# Mutating a minibinder against a cupin type-2 domain-containing protein

The target is a cupin type-2 domain-containing protein from Pseudomonadota.

Target sequence: MTKVKDTASLIGDTFNPFPEPYKSILGDSECKGLGDLFGLTQFGVNLEILEPNAQSALRHWHTKSDEFLYLLEGELCLIMDGGEQVMKRGMCVGFPGGVENGHHLVNRSDKQAKFIVIGSRVAGDKAHYPDDDFKWVEASSGNWVACRKDGTRY

Starting binder sequence: NMSKEEKSVRLPALTAAFLDLEEEKKALEKEGSPAAKERIKIVEAQLKIVSAQINLIMPPGYGMR

In silico complex, binder last:
């Protein structure tokens, strides 16, 4: 029988796999992999908890995968091409794959903020980072490795 | 079972090893000699080992954020 879970009781992952300087820039966060907990494979569902000054990711957009964000608690600054907007509890936004609108969330408040992110998992998808000399490469099947845009290591 | 601190030390080293091995493989493929083809087999085995170690550290699908 599928068992309902209380997300408050789950222990998330606080590991940040980005290299320096981005690891320090991104700050402290916790990710609870809710989709994976239930064996969902076609999209990710993650509860993200950002400490003050933390960022959800480097500003990026996806070539194929859709992304959806929903604010649960606190407030986060949504930074996009063309501007910034504060998101608070109950606000949501979607980013279709292929639309070149780099985005991320930054916690500029003095309190924790929480949001759900849902992202589709589409073969051949790539993330582009407009502000940073950074990319993830799939150098062998199923393996993602951080490097500079010219392929050199950090 | 690997701690956050262990992951933070290991991942940069594994990433560097992976990228160096990929670069060596490209050079060997360009060379194309019989000796290079034999070395490629060893490099490919090393890449599989390093890649598996990276996958134990990286959350599933993480490189797409």
């Amino acid at each position: 029988m599928t068992k309902v879970k209380d997300t408050a009781s789950l222990i998330g992952d606080t590991f940040n796999p980005f290299p320096e300087p981005y690891k320090s820039i991104l700050g402290d966060s916790e990710c609870k992999g809710l989709g994976d907990l239930f064996g969902l494979t076609q999209f990710g569902v993650n509860l993200e908890i950002l400490e003050p000054n933390a960022q959800s990711a480097l500003r990026h957009w996806h070539t194929k995968s859709d992304e959806f964000l929903y604010l649960l608690e606190g407030e986060l600054c949504l930074i996009m091409d063309g501007g910034e907007q504060v998101m608070k509890r109950g606000m949501c936004v979607g980013f279709p794959g292929g639309v070149e609108n780099g985005h991320h969330l930054v916690n500029r408040s003095d309190k924790q903020a929480k949001f759900i992110v849902i992202g589709s998992r589409v073969a051949g998808d790539k993330a582009h980072y407009p502000d940073d000399d950074f990319k993830w490469v799939e150098a062998s099947s199923g393996n993602w490795v951080a490097c500079r845009k010219d392929g050199t290591r950090y | 079972n690997m701690s956050k601190e262990e992951k933070s030390v290991r991942l940069p080293a594994l990433t560097a090893a992976f990228l160096d091995l990929e670069e060596e493989k490209k050079a060997l493929e360009k060379e194309g000699s019989p000796a290079a083809k034999e070395r490629i087999k060893i490099v490919e085995a090393q890449l599989k080992i390093v890649s598996a170690q990276i996958n134990l550290i990286m959350p599933p699908g993480y490189g797409m954020r």

All structures and outcomes here are computed predictions, with no experimental confirmation.

## Mutant 1: M64I

Checked in silico, M64I looks like a wash. The binder's loop residue Met64 makes a backbone hydrogen bond to target His62 and rests against Asp125, Lys126 and Trp144. Isoleucine gives these up and leans on target Arg121 instead, so this loop may have more than one workable arrangement. The mutation is not kept.

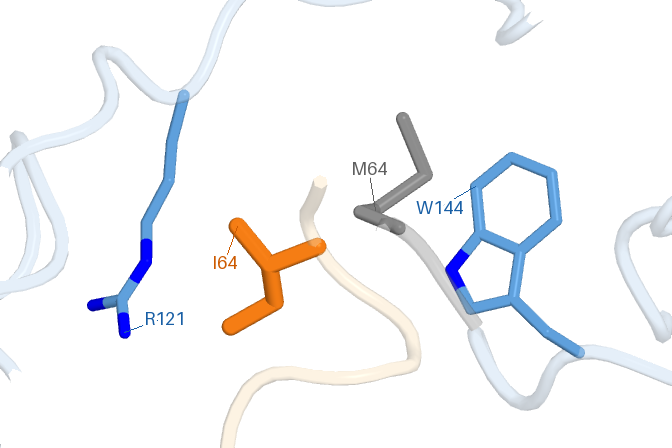
M64I near target Arg121 and Trp144, with the old binder overlaid on the new pose, the old side chain gray, the new one orange and target residues blue. The close-ups each come from a single predicted structure, whose polar contacts are dashed; the text goes by what most predictions agree on, which may be fewer bonds.

## Mutant 2: R65Q

With R65Q, the binder is predicted to be about as tight as the best design so far. Its C-terminal Arg65 forms a salt bridge with target Glu48 and a backbone hydrogen bond to Tyr129, while glutamine only grazes target Ser56, Ala57, His60 and His62. The contacts don't explain why losing a charge pair costs so little. Arg65 stays.

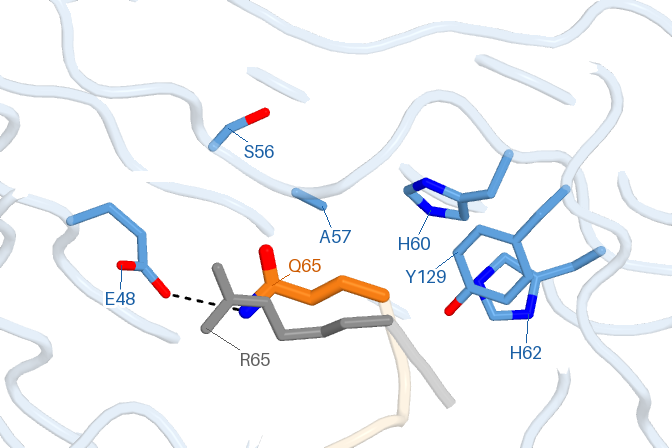
R65Q among target Glu48, Ser56, Ala57, His60, His62 and Tyr129.

## Mutant 3: K4L

The model suggests that K4L leaves affinity about where it was. Lys4, in the binder's first helix, lies against target Thr14 and Phe15, whereas leucine finds no lasting partner. The pose shifts, and binder Thr15 and Leu19 come away from target Val145. Those losses don't show in the outcome, and the starting design is retained.

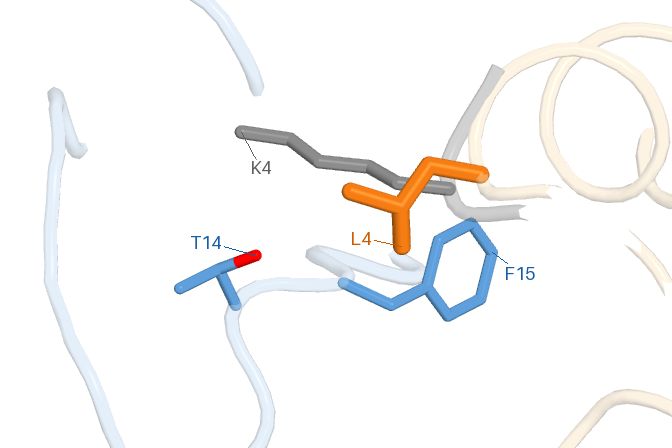
K4L beside target Thr14 and Phe15.

## Mutant 4: P12L and A16G

With P12L and A16G, the binder is predicted to outperform the best design so far. Both sit in the first helix. Pro12 has no stable contact, but Leu12 reaches target Tyr154. Ala16 rests on target Arg153, while Gly16 makes a backbone hydrogen bond to it. Binder Lys4 also gains a hydrogen bond to target Thr14.

Leucine plausibly supplies a hydrophobic partner for the tyrosine ring, and glycine may let the arginine approach the backbone. Neither can be credited alone, and both are carried forward.

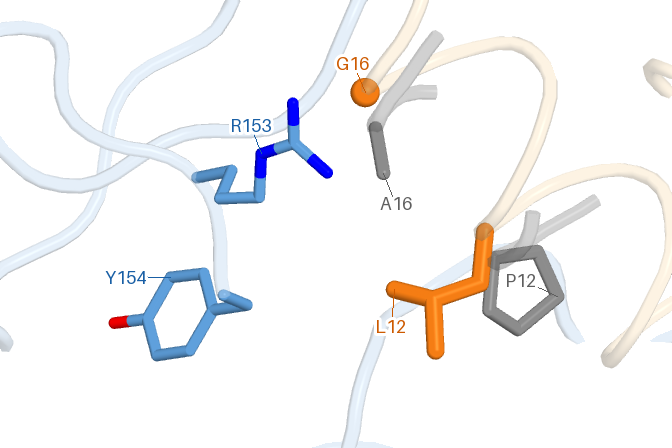
P12L and A16G with target Arg153 and Tyr154.

## Mutant 5: M58L and M64Q

M58L and M64Q in the binder's C-terminal loop are expected to lower affinity. Leu58 keeps methionine's contact with target Pro17 and adds Phe15. Gln64 stays against target Trp144 but loses the backbone hydrogen bond to His62, and binder Lys4 stops resting on target Thr14. A polar amide may suit the tryptophan less well than methionine does, though M58L could also be responsible. Neither is kept.

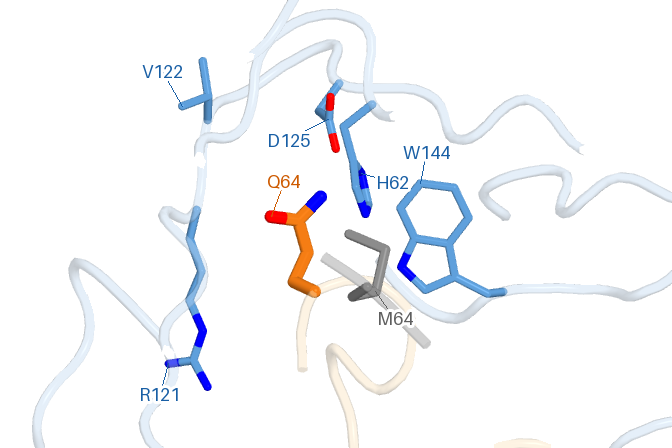
M64Q near target His62, Arg121, Asp125 and Trp144.

## Mutant 6: T15N

Predicted binding after T15N is better than that of the best design so far. This first-helix position sits against target Val145 both before and after, so the contacts don't explain the gain. Asparagine's shape or polar amide may simply fit this spot better. As a single mutation it does earn the credit, and it joins Leu12 and Gly16 in the binder.

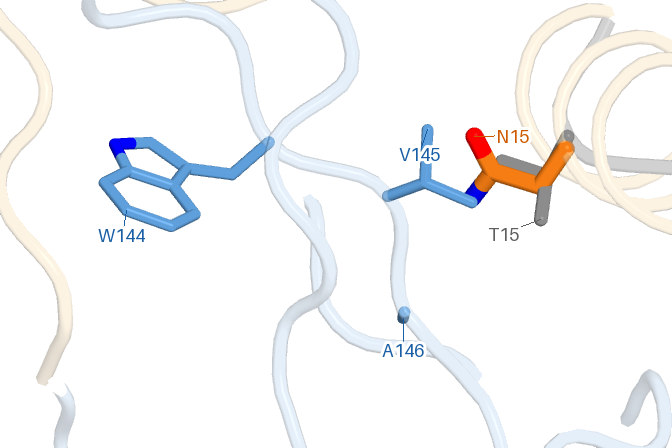
T15N alongside target Trp144, Val145 and Ala146.

## Mutant 7: S8A and I54L

In silico, S8A with I54L looks like a downgrade. Ser8 in the binder's first helix hydrogen-bonds to target Lys23; alanine has no hydroxyl and only brushes Lys23 and Phe15. Position 54, in the second helix, makes glancing contact around target Asn143 and Val145 with either side chain. The lost hydrogen bond is the more obvious suspect, but it isn't tested alone. Both mutations are dropped.

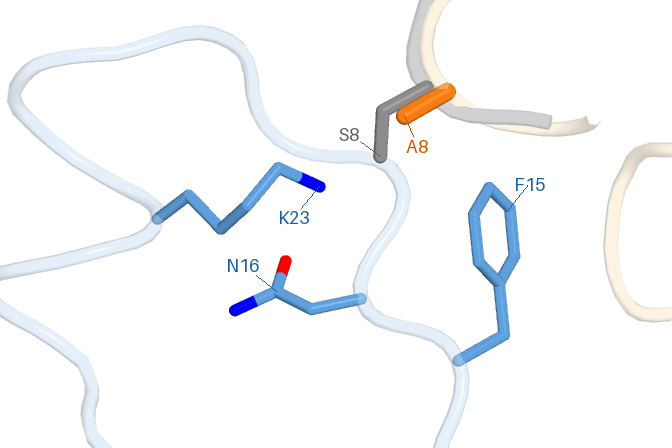
S8A near target Phe15, Asn16 and Lys23.

## Mutant 8: F18V and N55Q

F18V and N55Q give a binder predicted to be looser than the best design so far. First-helix Phe18 spans target Ala139 and Val145, while the shorter valine reaches only Val145. Second-helix Asn55 meets target Asn143, but glutamine has no consistent contact.

Binder Glu22 gains hydrogen bonding to target Ser140, yet binder Gly16, Pro59 and Tyr62 lose their interactions with target Arg153, Phe15 and Trp136, respectively. The new polar contact apparently cannot offset that, and the pair is discarded.

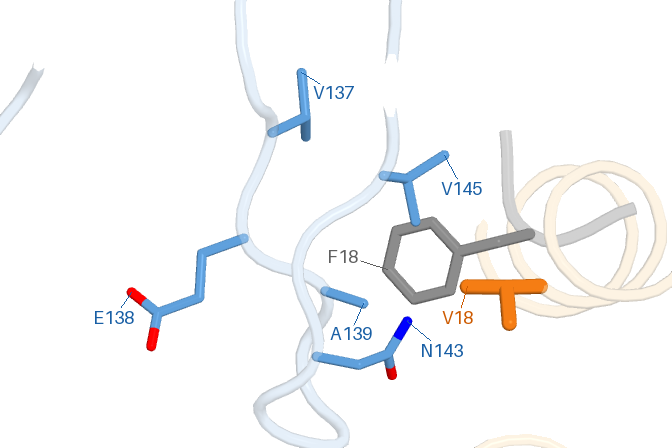
F18V facing target Val137, Ala139, Asn143 and Val145.

## Mutant 9: N15L and A17Y

The model suggests that N15L with A17Y leaves affinity far lower than before. In the binder's first helix, Asn15 lies against target Val145 and Ala17 just skims target Arg153. The mutant cannot be placed reliably, so there are no new contacts to read. Leucine may be a poor substitute for the polar asparagine, or tyrosine may be too bulky. Neither is adopted.

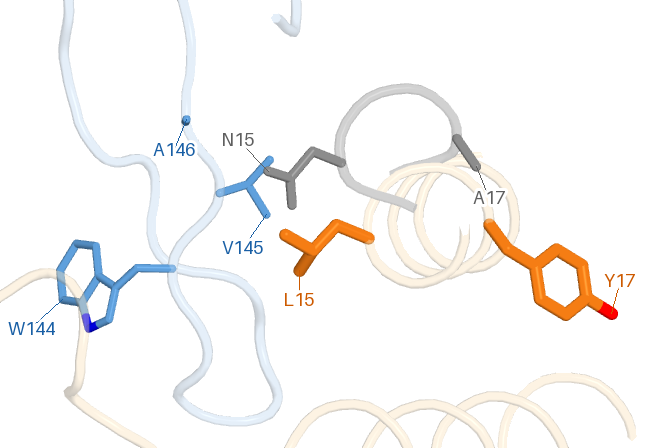
N15L and A17Y with target Trp144, Val145 and Ala146.

## Mutant 10: K7I and M64H

With K7I and M64H, the binder is predicted to fall far short of the best design so far. First-helix Lys7 lies along target Phe15, and Met64 nestles among target Asp125, Lys126, Ala127, Trp136 and Trp144. No trustworthy pose emerges for the mutant. Both mutations replace long, flexible side chains with stiffer ones, which may conform less well to these surfaces. Both are dropped.

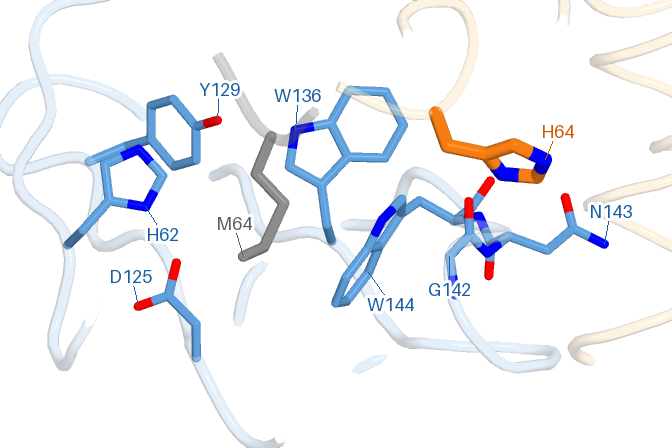
M64H overlaid on the earlier pose, near target His62, Asp125, Trp136 and Trp144.

## Mutant 11: M58Q and P59A

M58Q and P59A are expected to lower affinity sharply. In the binder's loop, Met58 contacts target Pro17 and Trp136, while Pro59 sits against target Phe15 and Pro17. The mutant's position on the target is uncertain. Glutamine puts a polar group by a hydrophobic patch, and alanine removes proline's ring and backbone restraint, so either could unsettle the loop. The original residues stay.

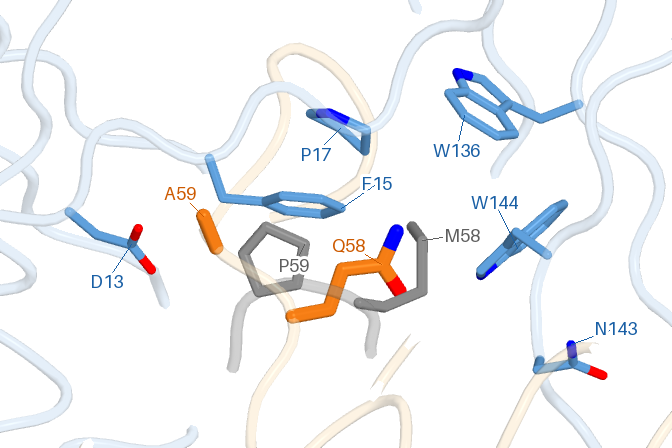
M58Q and P59A near target Phe15, Pro17, Trp136 and Trp144.

## Mutant 12: G16A and L19F

Modelled binding after G16A and L19F is far worse than that of the best design so far. With alanine back at binder position 16, the backbone hydrogen bond to target Arg153 gives way to a faint contact. Phe19 meets the same target residues as Leu19: Val145, Cys147 and Arg153. Elsewhere, binder Leu12 leaves target Tyr154, and binder Tyr62 leaves target Pro17 and Trp136.

Extra bulk on this face of the first helix may wedge the partners apart, though the two mutations can't be separated. Neither is kept.

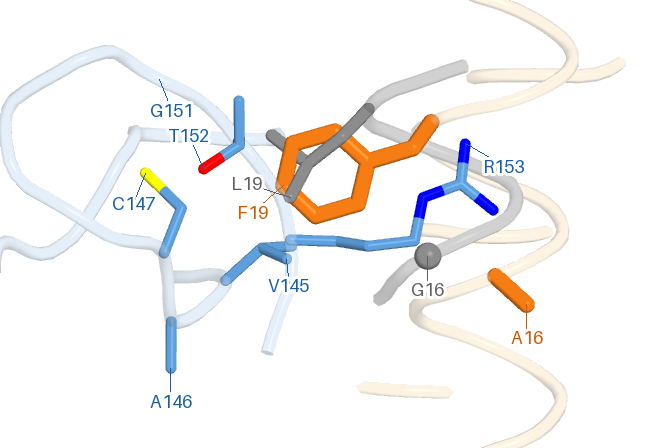
G16A and L19F beside target Val145, Cys147 and Arg153.

## Mutant 13: N15A and P59Q

Checked computationally, N15A with P59Q looks like a large downgrade. Binder Asn15 normally meets target Val145, and binder Pro59 meets target Phe15 and Pro17, but the mutant has no dependable binding geometry. Alanine may leave a gap along the helix, while glutamine may make the loop too polar or too mobile. The best design so far is unchanged.

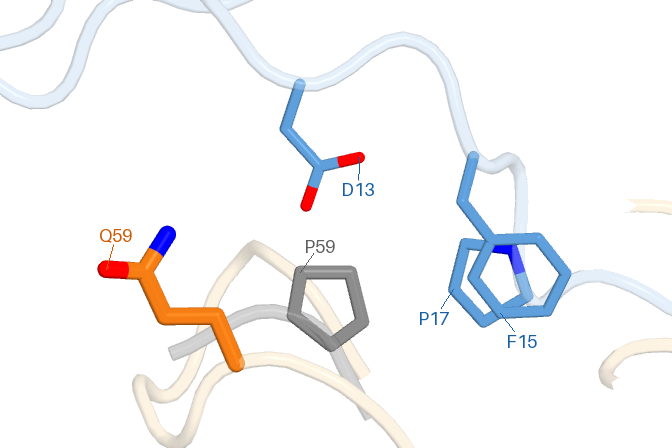
P59Q overlaid on the earlier pose, with target Asp13, Phe15 and Pro17.

## Mutant 14: K7W and R65H

K7W and R65H yield a binder predicted to be much looser than the best design so far. They replace Lys7, which lies on target Phe15, and Arg65, which pairs with target Glu48 and bonds to Tyr129. The new contacts cannot be assigned reliably. Since R65Q is tolerated in the starting design, charge loss alone seems an incomplete explanation; either new ring may fit poorly. Both mutations are rejected.

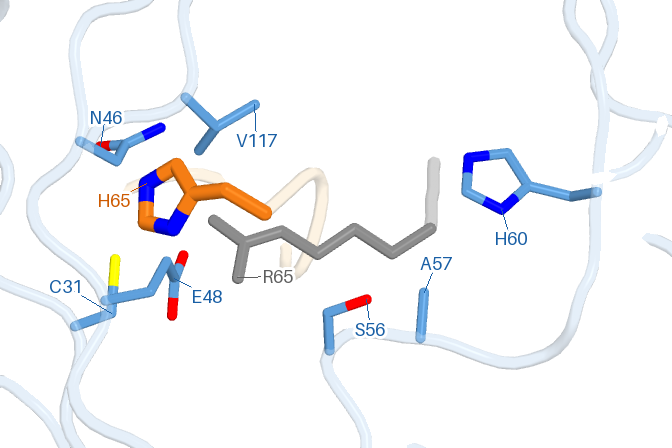
R65H overlaid on the earlier pose, near target Glu48, Ser56, Ala57 and His60.

## Mutant 15: G16P and L19A

According to the model, G16P with L19A leaves affinity much lower than before. Binder Gly16 provides the backbone hydrogen bond to target Arg153, and Leu19 covers target Val145, Cys147 and Arg153. The mutant settles into no convincing pose. Proline could distort the helix, and alanine would remove much of that hydrophobic cover. Neither goes forward.

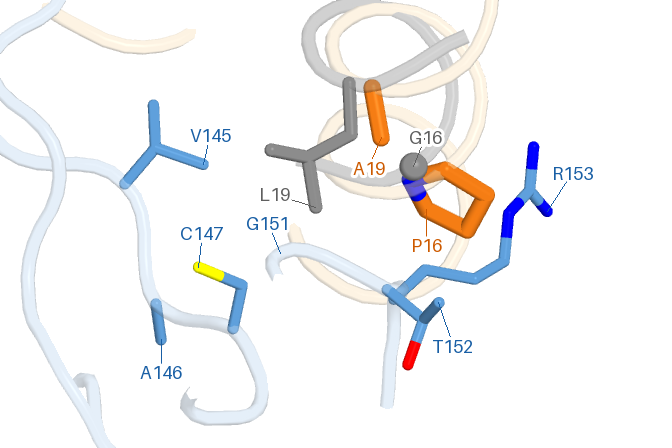
G16P and L19A overlaid on the earlier pose, with target Val145, Cys147 and Arg153.

## Mutant 16: N15L and M64W

With N15L and M64W, the binder is predicted to underperform the best design so far by a wide margin. Its placement is too uncertain to show what replaces Asn15's contact with target Val145, or Met64's fit beside target Trp136 and Trp144. Tryptophan may overfill that space. N15L also appears in mutant 9, which casts suspicion on it without isolating it. The pair is dropped.

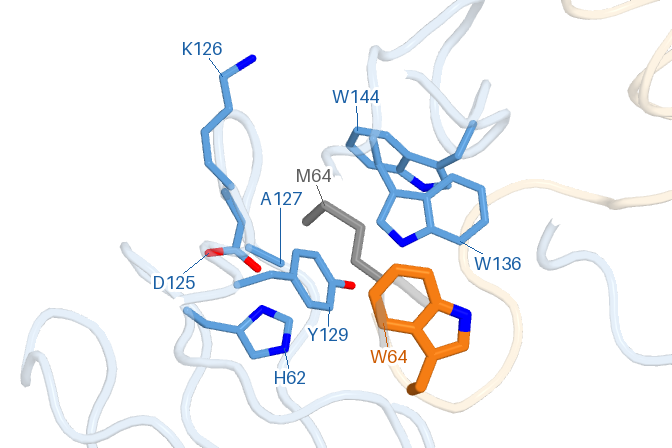
M64W overlaid on the earlier pose, among target Asp125, Lys126, Ala127, Trp136 and Trp144.

## Mutant 17: S8A and M64E

S8A and M64E are expected to reduce affinity. Binder Ala8 again lacks the hydrogen bond to target Lys23. Glu64 trades methionine's contacts, including target Trp136 and Trp144, for a salt bridge with Arg121 and a backbone hydrogen bond to His62. Binder Tyr62 also picks up target Phe18. These gains apparently fall short, although S8A, shared with mutant 7, might account for the decline itself. Neither mutation is kept.

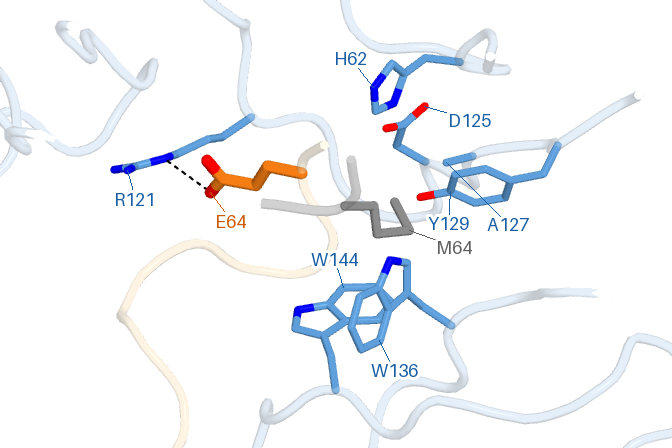
M64E near target His62, Arg121, Trp136 and Trp144.

## Mutant 18: A17L and G63T

Computed binding after A17L and G63T is better than that of the best design so far. First-helix Leu17, like alanine, only grazes target Arg153. In the loop, Gly63 has no regular contact and Thr63 just brushes target Arg121, while binder Arg65 gains contact with target Ala57. These small changes don't clearly explain the result; threonine might restrain the loop, but neither mutation is isolated. Both are carried forward.

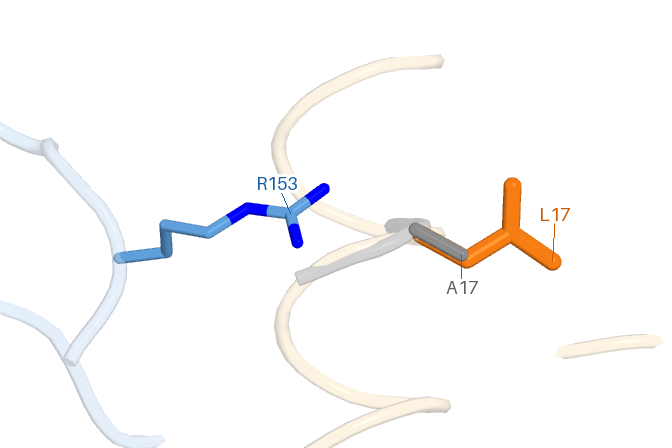
A17L beside target Arg153.

## The design with P12L, T15N, A16G, A17L and G63T

Mutant 18 is the overall best, with a confidently modelled interface and predicted binding far better than that of the starting design.

Final binder sequence: NMSKEEKSVRLLALNGLFLDLEEEKKALEKEGSPAAKERIKIVEAQLKIVSAQINLIMPPGYTMR

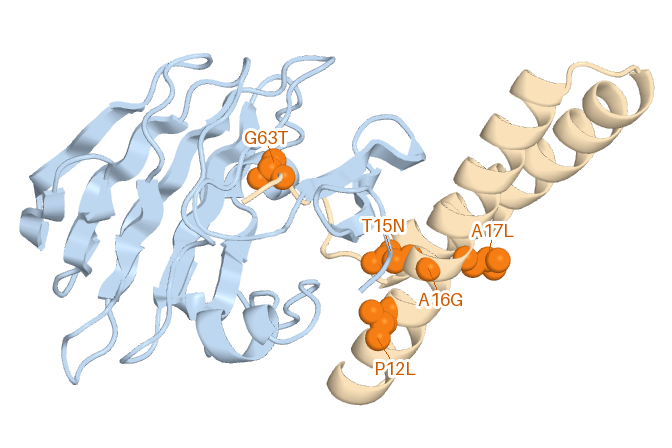
The final complex, with the target pale blue, the binder pale orange and side chains that differ from the start as orange spheres.

## What this target wants from a binder

The predictions favor a first helix fitted closely against target Val145, Cys147, Arg153 and Tyr154. On the binder, that means hydrophobic Leu12, Phe18 and Leu19 around a polar Asn15 and a minimal Gly16, with acidic Asp20 pairing with target Arg153. Only Asn15 has its benefit shown by a single mutation. Binder Leu17 and Thr63 are favored together despite little direct contact.

Target Phe15, Pro17 and Trp136 form another hydrophobic surface, covered by binder Lys7, Leu11, Ile57, Met58, Pro59 and Tyr62. Nearby, a hydrogen-bonding side chain at binder position 8 appears to suit target Lys23. At the binder's tail, flexible, nonpolar Met64 fits beside the target's tryptophans and Arg65 pairs with target Glu48, although M64I and R65Q are each tolerated in the starting design.

With the caution that the evidence comes from paired mutations, the predictions argue against leucine or alanine at binder position 15, adding bulk at 16 and 19, shrinking Phe18 or Leu19, and replacing Lys7, Ser8, Met58 or Pro59. Polar or aromatic replacements at 64 likewise appear only in mutants predicted to bind more weakly, even when a new salt bridge forms.